Interface substitutions in a minibinder against a DUF2141 domain

A methionine on a loop of the target, a DUF2141 domain-containing protein from Bacteroidota, distinguished the site studied here, offering both a side chain to pack against and a backbone for hydrogen bonding. Beside it lay a largely hydrophobic stretch of sheet and a proline-bearing loop.

Target sequence: MTSIKTTYNKNSKTLLLSFVILFFSFFSYAQESNTYNVTVTINNVKNSNGVVLLGLHNNTTFMKTKALKNVKSKIEDNKIHITFKDVKPGDYAIMAVHDENENNRMDFDSSGMPKESYGMSNNPMSYGPPQYGDAKFTVTDKDLKLNIRF

Starting minibinder, 87 residues: QLPSPEEREEIVKWLKEQLKNLDKITNPELKPQKEEAKRKIKRLLKNPPNISYAQFAGLFAFLLGIYFLWSSADDDDDDDDDDDDDD

This is the structural model for those sequences.
């Protein structure tokens, strides 16, 4: 006994459902491929010693835990230009710090003030705690270029 | 220079949140930095009306350094993602 006749007796609804599933699978596959580059410039680095560290965050990581992506930029002429690659659409914030000693942390002077410069996306002007919403930017359907000030 | 009462209340709330976030750090290599950050936060919280912008800025920068160090120490070192940014 073959199953061919039984398959045809289940009629056009079975065939229609199979077509819809195939179409849906094809549509899903076509949506996965888009990522974008987020390029950051900083034009006012204090000096060219060390590196600039940058972290890409979302609302769950910002000042709570590790960044989603990290990049380290060399400094030329007191400026940096660096790219976060393969960024999926979504909301993010970037934090940046000048690590003059390349020790992966911020140094402080004897008065307890930060020795090294830092900044974040959108260059918020708040004196209080940094807010993710003030630093937030959105990746949608194209590469972005951002400027951060120290 | 001192923050306004409203700004100071936001700073206090944020500092308490940072204490909870620091407790999530389990990497033993970061324990000295974590405990120092907690001590700095608790010192400021003992006398909230006297928290200055300079003290807050210093503590914020210290915390920022911890979060970057945490990313580096967990060996999520980005060698797959961004090695090709040498345009």
């Amino acid at each position: 006994m073959t199953s061919i006749k039984t398959t045809y007796n289940k009629n056009s609804k079975t065939l229609l459902l199979s077509f819809v599933i195939l179409f849906f699978s094809f549509f899903s596959y076509a949506q996965e491929s888009n990522t974008y580059n987020v390029t950051v410039t900083i034009n006012n680095v204090k000096n060219s010693n060390g590196v600039v560290l940058l972290g890409l965050h979302n609302n769950t990581t910002f000042m709570k835990t590790k960044a989603l992506k990290n990049v380290k930029s060399k400094i030329e002429d007191n400026k940096i230009h660096i790219t976060f690659k393969d960024v999926k659409p979504g909301d993010y914030a970037i934090m940046a710090v000048h690590d003059e000693n390349e020790n992966n942390r911020m140094d402080f002077d004897s008065s307890g003030m930060p020795k090294e410069s830092y900044g974040m996306s959108n260059n918020p002007m708040s004196y209080g705690p940094p807010q993710y919403g003030d630093a937030k930017f959105t990746v949608t359907d194209k590469d972005l270029k951002l400027n951060i000030r120290f | 220079q001192l923050p306004s009462p409203e700004e100071r209340e936001e700073i206090v709330k944020w500092l308490k949140e940072q204490l909870k976030n620091l407790d999530k750090i389990t990497n033993p290599e970061l324990k000295p930095q974590k405990e120092e950050a907690k001590r700095k936060i608790k010192r400021l919280l003992k006398n909230p009306p006297n928290i200055s912008y300079a003290q807050f800025a210093g503590l914020f920068a210290f915390l920022l350094g911890i979060y970057f160090l945490w990313s580096s120490a967990d060996d999520d070192d980005d060698d797959d993602d961004d090695d090709d940014d040498d345009d």

The binder's third helix lay across the sheet, while its first helix met that methionine, target M63, and the prolines P129 and P130. Each round made several substitutions together in the best design so far, the incumbent. All structures and effects came from comparing computed models, and none was measured.

Round 1 combined F60W, Y67Q and D81N. Binder F60 had rested on target M63, M95, Y118 and P130, Y67 had lain along target M63 to T65 and hydrogen-bonded to the M63 backbone, and D81 had no stable contact. Introduced into this binder, the set was a large predicted setback. W60 left target M63 and M95, while Q67 bonded to the target backbone at T61 and T65 instead. Either excess bulk at 60 or the missing ring at 67 could have been responsible.

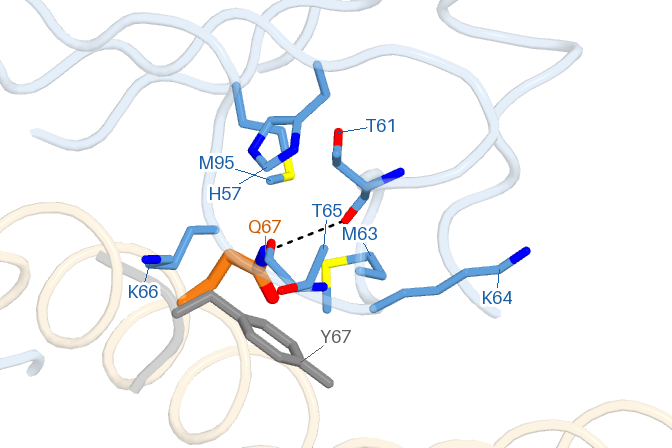
Y67Q near target H57, T61, M63 and T65, with the old side chain gray, the new one orange and target residues blue. Here and below, any dashes link polar atoms that lie close in one sampled model; the text goes by what most predictions agree on, which may be fewer bonds.

Round 2 tested I11M, Q18W and F60Y. Binder I11 had touched target P129, Q18 had bonded to the M63 backbone, and F60 had sat between M63 and P130. The computed binding outlook was strongly negative. M11 and Y60 kept those partners, but the binder shifted and lost its hydrogen bonds to target M63, perhaps displaced by the larger side chains.

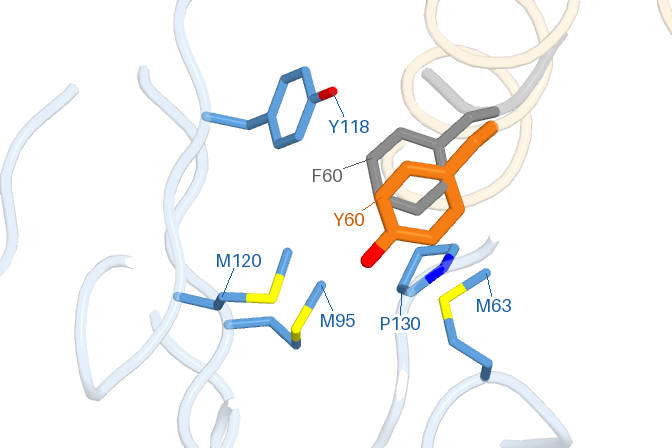
F60Y among target M63, M95, Y118 and P130.

Round 3 introduced A61V, F68N and D82E. Binder A61 had touched target M106 and P114, F68 had covered the sheet at L53 to G55, M95 and V97, and D82 had no steady partner. The variant was predicted to bind worse. N68 bonded to the target backbone at L53 and M95, V61 exchanged M106 for Y118, and the binder moved. The new bonds apparently did not repay the disturbance.

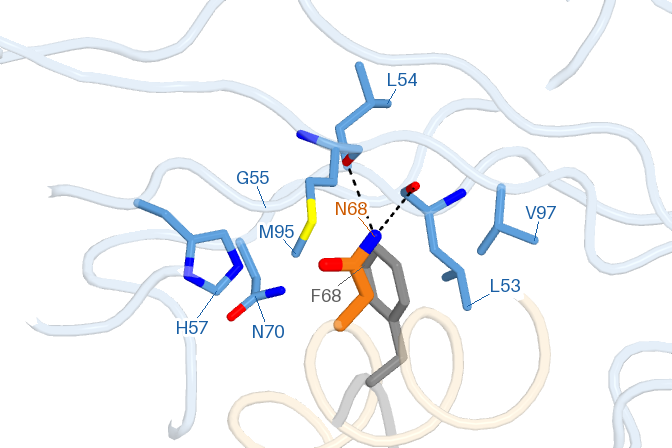
F68N beside target L53, G55, N70 and M95.

Round 4 comprised E10I, N21E, Y53I and D84R. Binder E10 had grazed target P129, N21 had bonded to the M63 backbone, Y53 had leaned on Y127, and D84 had been free. When introduced, these greatly impaired modelled binding. I10 settled on target P129, but I53 scarcely reached Y127, and neither E21 nor Y67 bonded to M63. Loosening at both target loops may have added up.

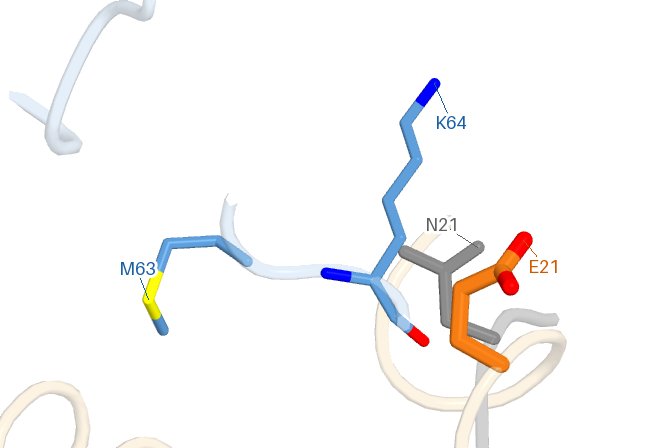
N21E next to target M63 and K64.

Round 5 combined W14F, G65A, F68E and D82V. Binder W14 had touched target M63, P129 and P130, G65 had brushed N104 to M106, F68 had covered the sheet, and D82 had been free. Together they were an improvement for predicted binding, and all four were carried forward. E68 hydrogen-bonded to target H57 and the G55 backbone while still lying against M95 and V97. F14 retained target M63 and P129, and A65 made only light contact. Glutamate plausibly had the length to cross the hydrophobic surface and reach polar partners, although its contribution was not isolated.

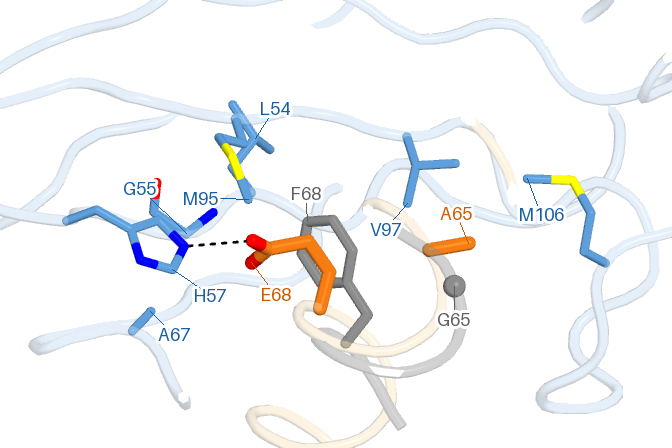
F68E and G65A with target G55, H57, M95, V97 and M106.

Round 6 applied L64I, Y67H and D75N to the new incumbent. Binder L64 had contacted target M63, M95, V97 and Y118, Y67 had lined the M63 loop, and D75 had bonded to N70. The predicted outlook for binding was negative. I64 lost target M63, H67 gave up T65 and the backbone bond, and N75 disengaged, suggesting a weaker hold on the loop.

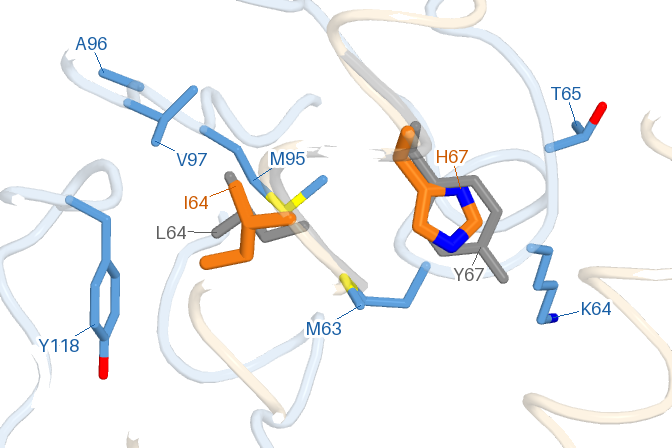
L64I and Y67H near target M63, T65, M95 and V97.

Round 7 tested F56M, Y67Q, W70H and D75Q. The original binder residues had met target P129, the M63 loop, T65 with K66, and N70, respectively. This variant was expected to bind less well. M56 found no stable partner, Q67 kept only target T65, H70 only K66, and Q75 touched N70 without a hydrogen bond. A further loss involving binder Y67 suggested that its large ring suited the loop.

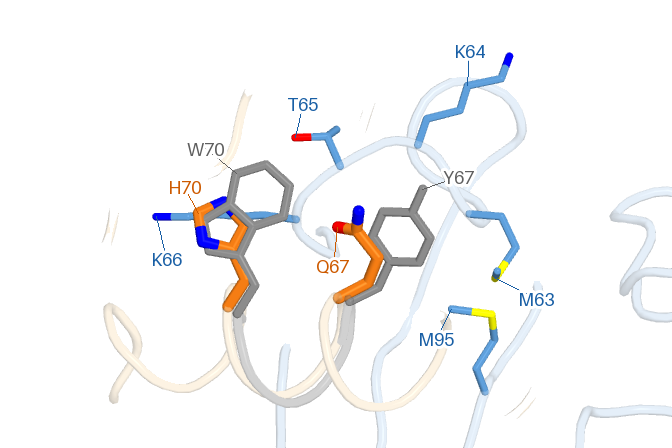
Y67Q and W70H along target M63 to K66.

Round 8 introduced N21Q, A57S, A61I and L69F. Binder N21 had bonded to target M63, A57 had grazed Y118, A61 had met P114 and Y118, and L69 had met L53 and N104. In this binder, the substitutions severely impaired predicted binding. The variant could not be placed reliably on the target, so no contacts explained the result. Crowding at binder position 61 or 69 was one possibility.

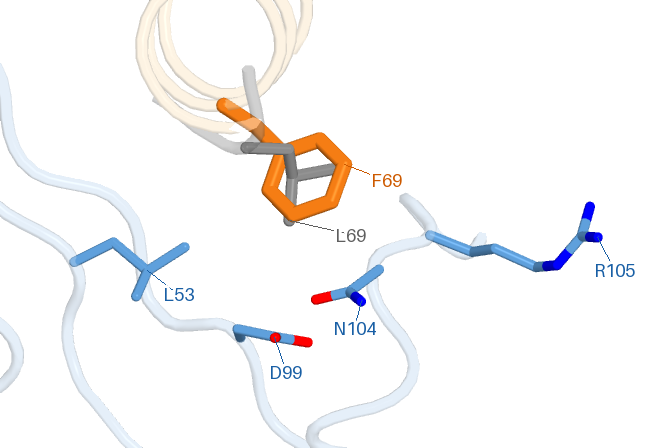
L69F near target L53, D99 and N104, with the variant laid onto the incumbent's pose.

Round 9 comprised I11L, Y53E and L69V. Binder I11 had rested on target P129, Y53 on Y127, and L69 on L53 and N104. The set was a setback for computed binding. E53 still met target Y127, but L11 hardly reached P129 and V69 lost L53. Thinner hydrophobic packing was a plausible cause.

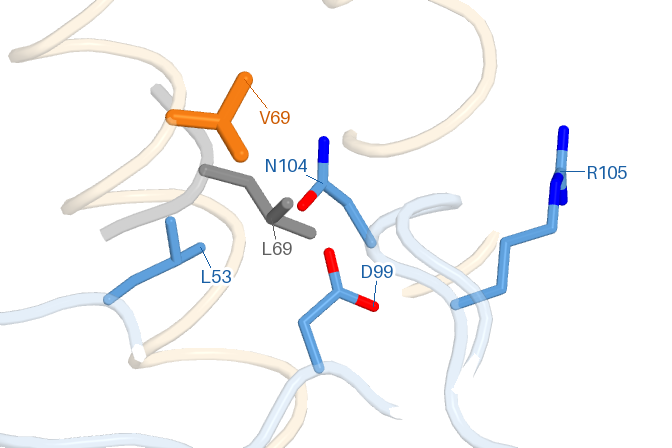
L69V near target L53 and N104.

Round 10 combined L59I, F60I and F62E. Binder L59 had no steady contact, F60 had touched target M63, Y118, M120 and P130, and F62 had lain on M106 and F108. The modelled binding outlook was positive, and all three entered the incumbent. I60 kept target Y118 and P130, I59 stayed free, and E62 only skimmed R105 and M106. Meanwhile binder F14, F56 and L63 gained target P130, G128 and M63, respectively. Removing aromatic bulk may have let these neighbours settle closer.

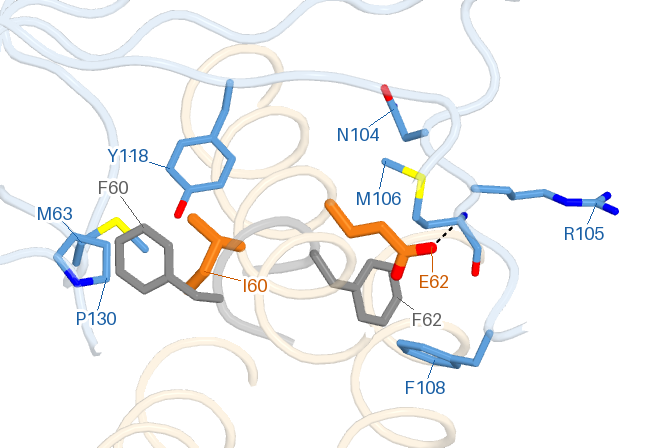
F60I and F62E with target M63, M106, F108, Y118 and P130.

Round 11 tested N21V, A57S and D87N. Binder N21 had bonded to target M63 and touched K64, A57 had grazed P114 and Y118, and D87 had been free. The variant was predicted to bind about as well, and the incumbent stood. V21 kept target K64 without the hydrogen bond, which therefore seemed dispensable, and S57 remained marginal.

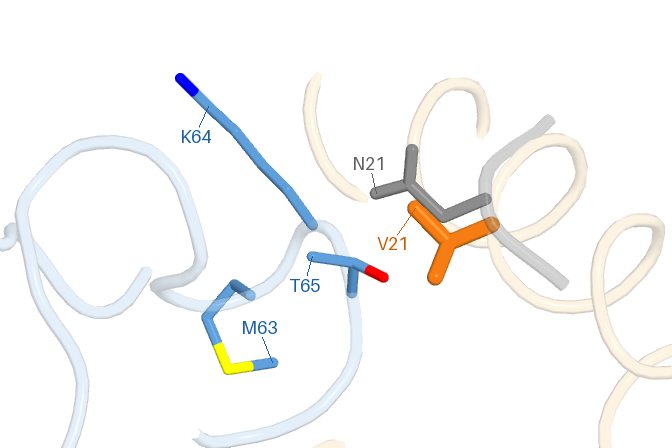
N21V beside target M63, K64 and T65.

Round 12 introduced Q18R, A54E and E62Q. Binder Q18 had bonded to target M63, A54 had touched G112, and E62 had skimmed R105 and M106. Once introduced, they impaired predicted binding. R18 kept the bond, E54 moved to target M113, and Q62 met M106 and F108. These contacts did not explain the loss, though larger residues may have unsettled binder N21 and E68, which lost an M63 bond and G55 packing, respectively.

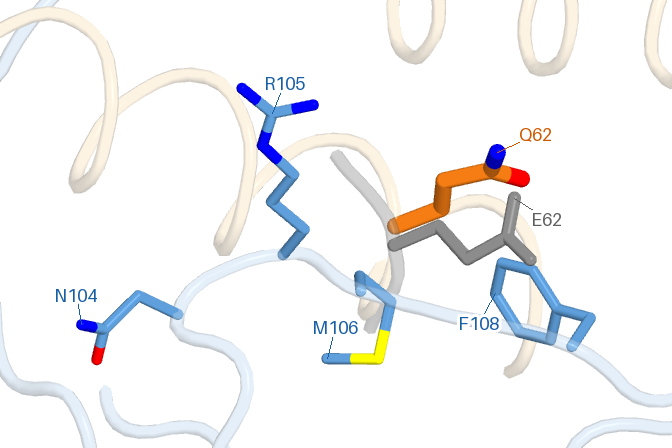
E62Q facing target R105, M106 and F108.

Round 13 comprised E7K, E36K, E62D and W70F. Binder E7 had bonded to the target G128 backbone, E36 and E62 had brushed R105, and W70 had covered T65 and K66. The change was neutral for modelled binding and was not retained. K36 formed a salt bridge with target D107 and bonded to the M106 backbone, and D62 met M106. However, K7 lost its bond and F70 lost target T65, so gains and losses perhaps cancelled.

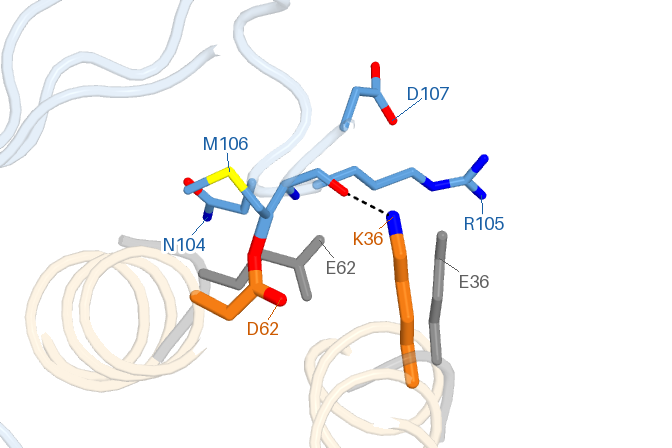
E62D and E36K near target R105, M106 and D107.

Round 14 combined Y53P, L64I and D80K. Binder Y53 had leaned on target Y127, L64 had spanned M63 and the sheet, and D80 had been free. The computed binding outlook was neutral, leaving the incumbent in place. P53 lost contact, whereas I64 kept all of leucine's partners. Target Y127 thus appeared inessential, and L64I became a less likely cause of the loss in round 6.

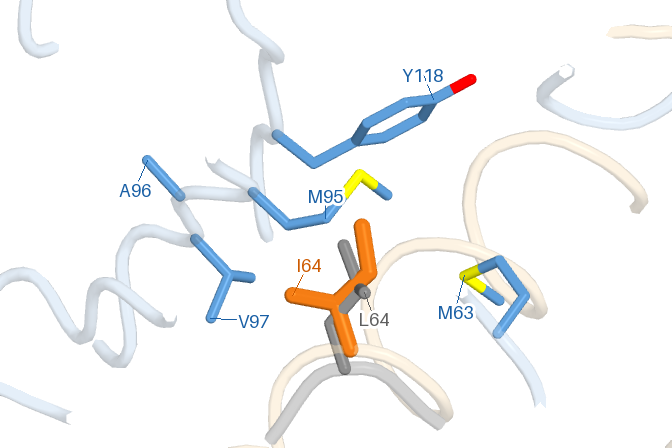
L64I among target M63, M95, V97 and Y118.

Round 15 tested E7N, F56V, W70T and S71T. Binder E7 and F56 had engaged the target's proline loop at G128, W70 had covered T65 and K66, and S71 had bonded to A67 and N70. The variant was expected to bind about the same and was not adopted. All four positions largely disengaged, but the binder shifted, and its E10 bonded to target Q131 while A61 met M106. That rearrangement may have compensated.

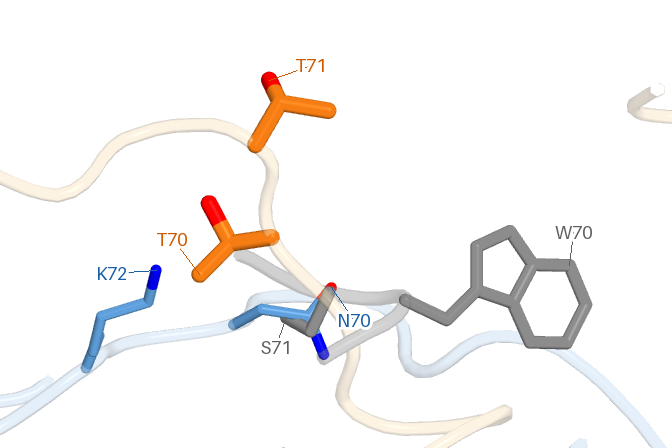
S71T and W70T near target N70 and K72, with the old binder laid onto the new pose.

Round 16 introduced K40Q, G58E, A65L and L69M. Binder K40 had touched target F108, G58 had been free, A65 had grazed L53 and V97, and L69 had rested on L53. When introduced, they had little effect on predicted binding and were set aside. L65 reached target V97, D99 and M106, possibly offsetting the withdrawal of Q40 and the weak contact of M69.

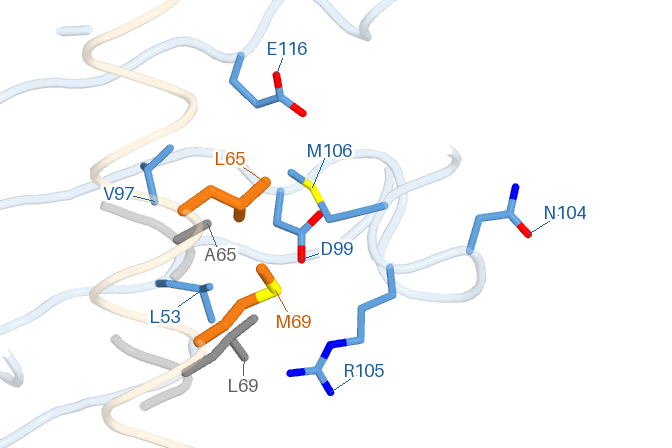
A65L and L69M with target L53, V97, D99 and M106.

Round 17 comprised F14W, F56Y, I60F and W70I. Binder F14 had touched target M63, P129 and P130, F56 had met G128 and P129, I60 had met Y118 and P130, and W70 had covered T65 and K66. The combination was a large setback for predicted binding. F60 reached target M63 and M95 and Y56 bonded to the G128 backbone, but W14 lost P130, I70 disengaged, and binder L63 left target M63. Restored bulk at 14 and 60 may have held neighbouring residues away.

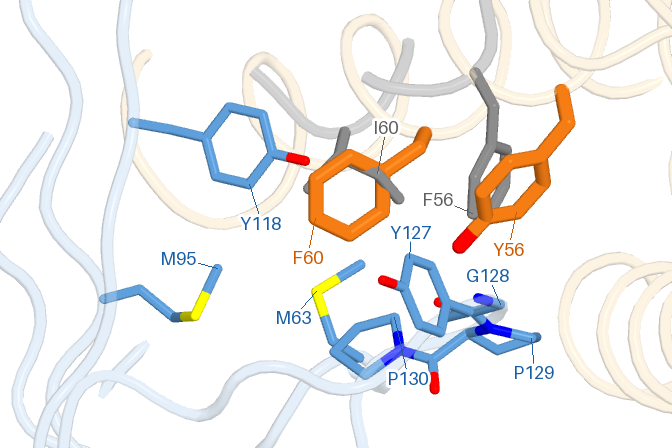
I60F and F56Y near target M63, Y118, G128 and P130.

Round 18 combined N21V, E62Q and L64I. Binder N21 had bonded to target M63, E62 had skimmed R105 and M106, and L64 had spanned M63 and the sheet. The predicted binding outlook was neutral, and nothing was carried forward. V21 kept target K64, Q62 grazed N104, and I64 held the sheet without M63. This tolerance pointed toward Q18R or A54E as the likelier liability in round 12.

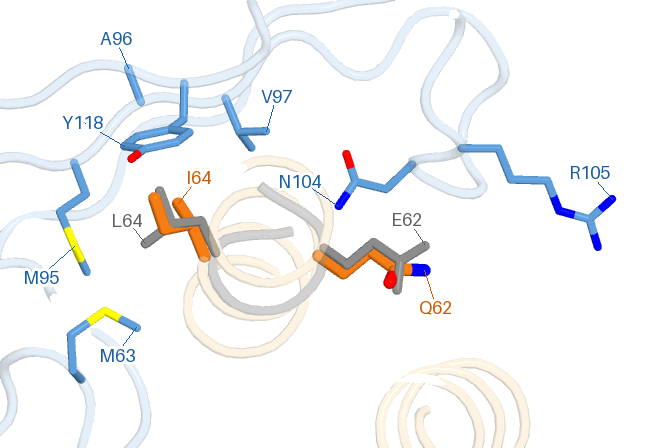
L64I and E62Q with target M63, M95, V97 and N104.

The best design overall was that of round 10, which carried W14F, L59I, F60I, F62E, G65A, F68E and D82V and was predicted to bind far better than the starting design.

Final sequence: QLPSPEEREEIVKFLKEQLKNLDKITNPELKPQKEEAKRKIKRLLKNPPNISYAQFAGIIAELLAIYELWSSADDDDDDDDVDDDDD

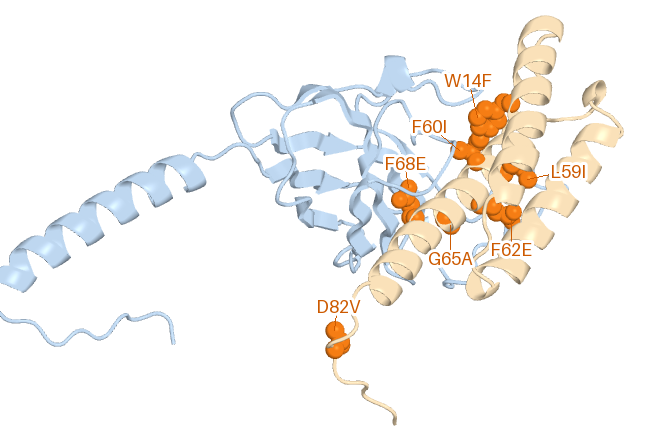
The final complex, with the target pale blue, the binder pale orange and side chains that differ from the start as orange spheres.

Because no substitution was tested alone, the preferences of individual positions remained inferences. The predictions favored a third helix with aliphatic side chains against the target's sheet, namely isoleucine at 60 beside Y118 and P130, and leucine or isoleucine at 64 over M95 and V97. They also favored tyrosine at 67 along the target's M63 loop, glutamate at 68 within reach of H57, and leucine at 69 on L53. On the first helix, they favored I11 and F14 against the target's prolines and Q18 at the M63 backbone.

Binder positions 21, 53, 56, 62 and 70 each tolerated some change, and 62 needed no aromatic ring. Predicted binding fell in every variant that enlarged binder position 60 or 61, or replaced I11, Q18 or Y67. On the whole, the models favored a close fit with polar groups suitably placed, and disfavored added bulk at the centre of the site even where it brought new contacts.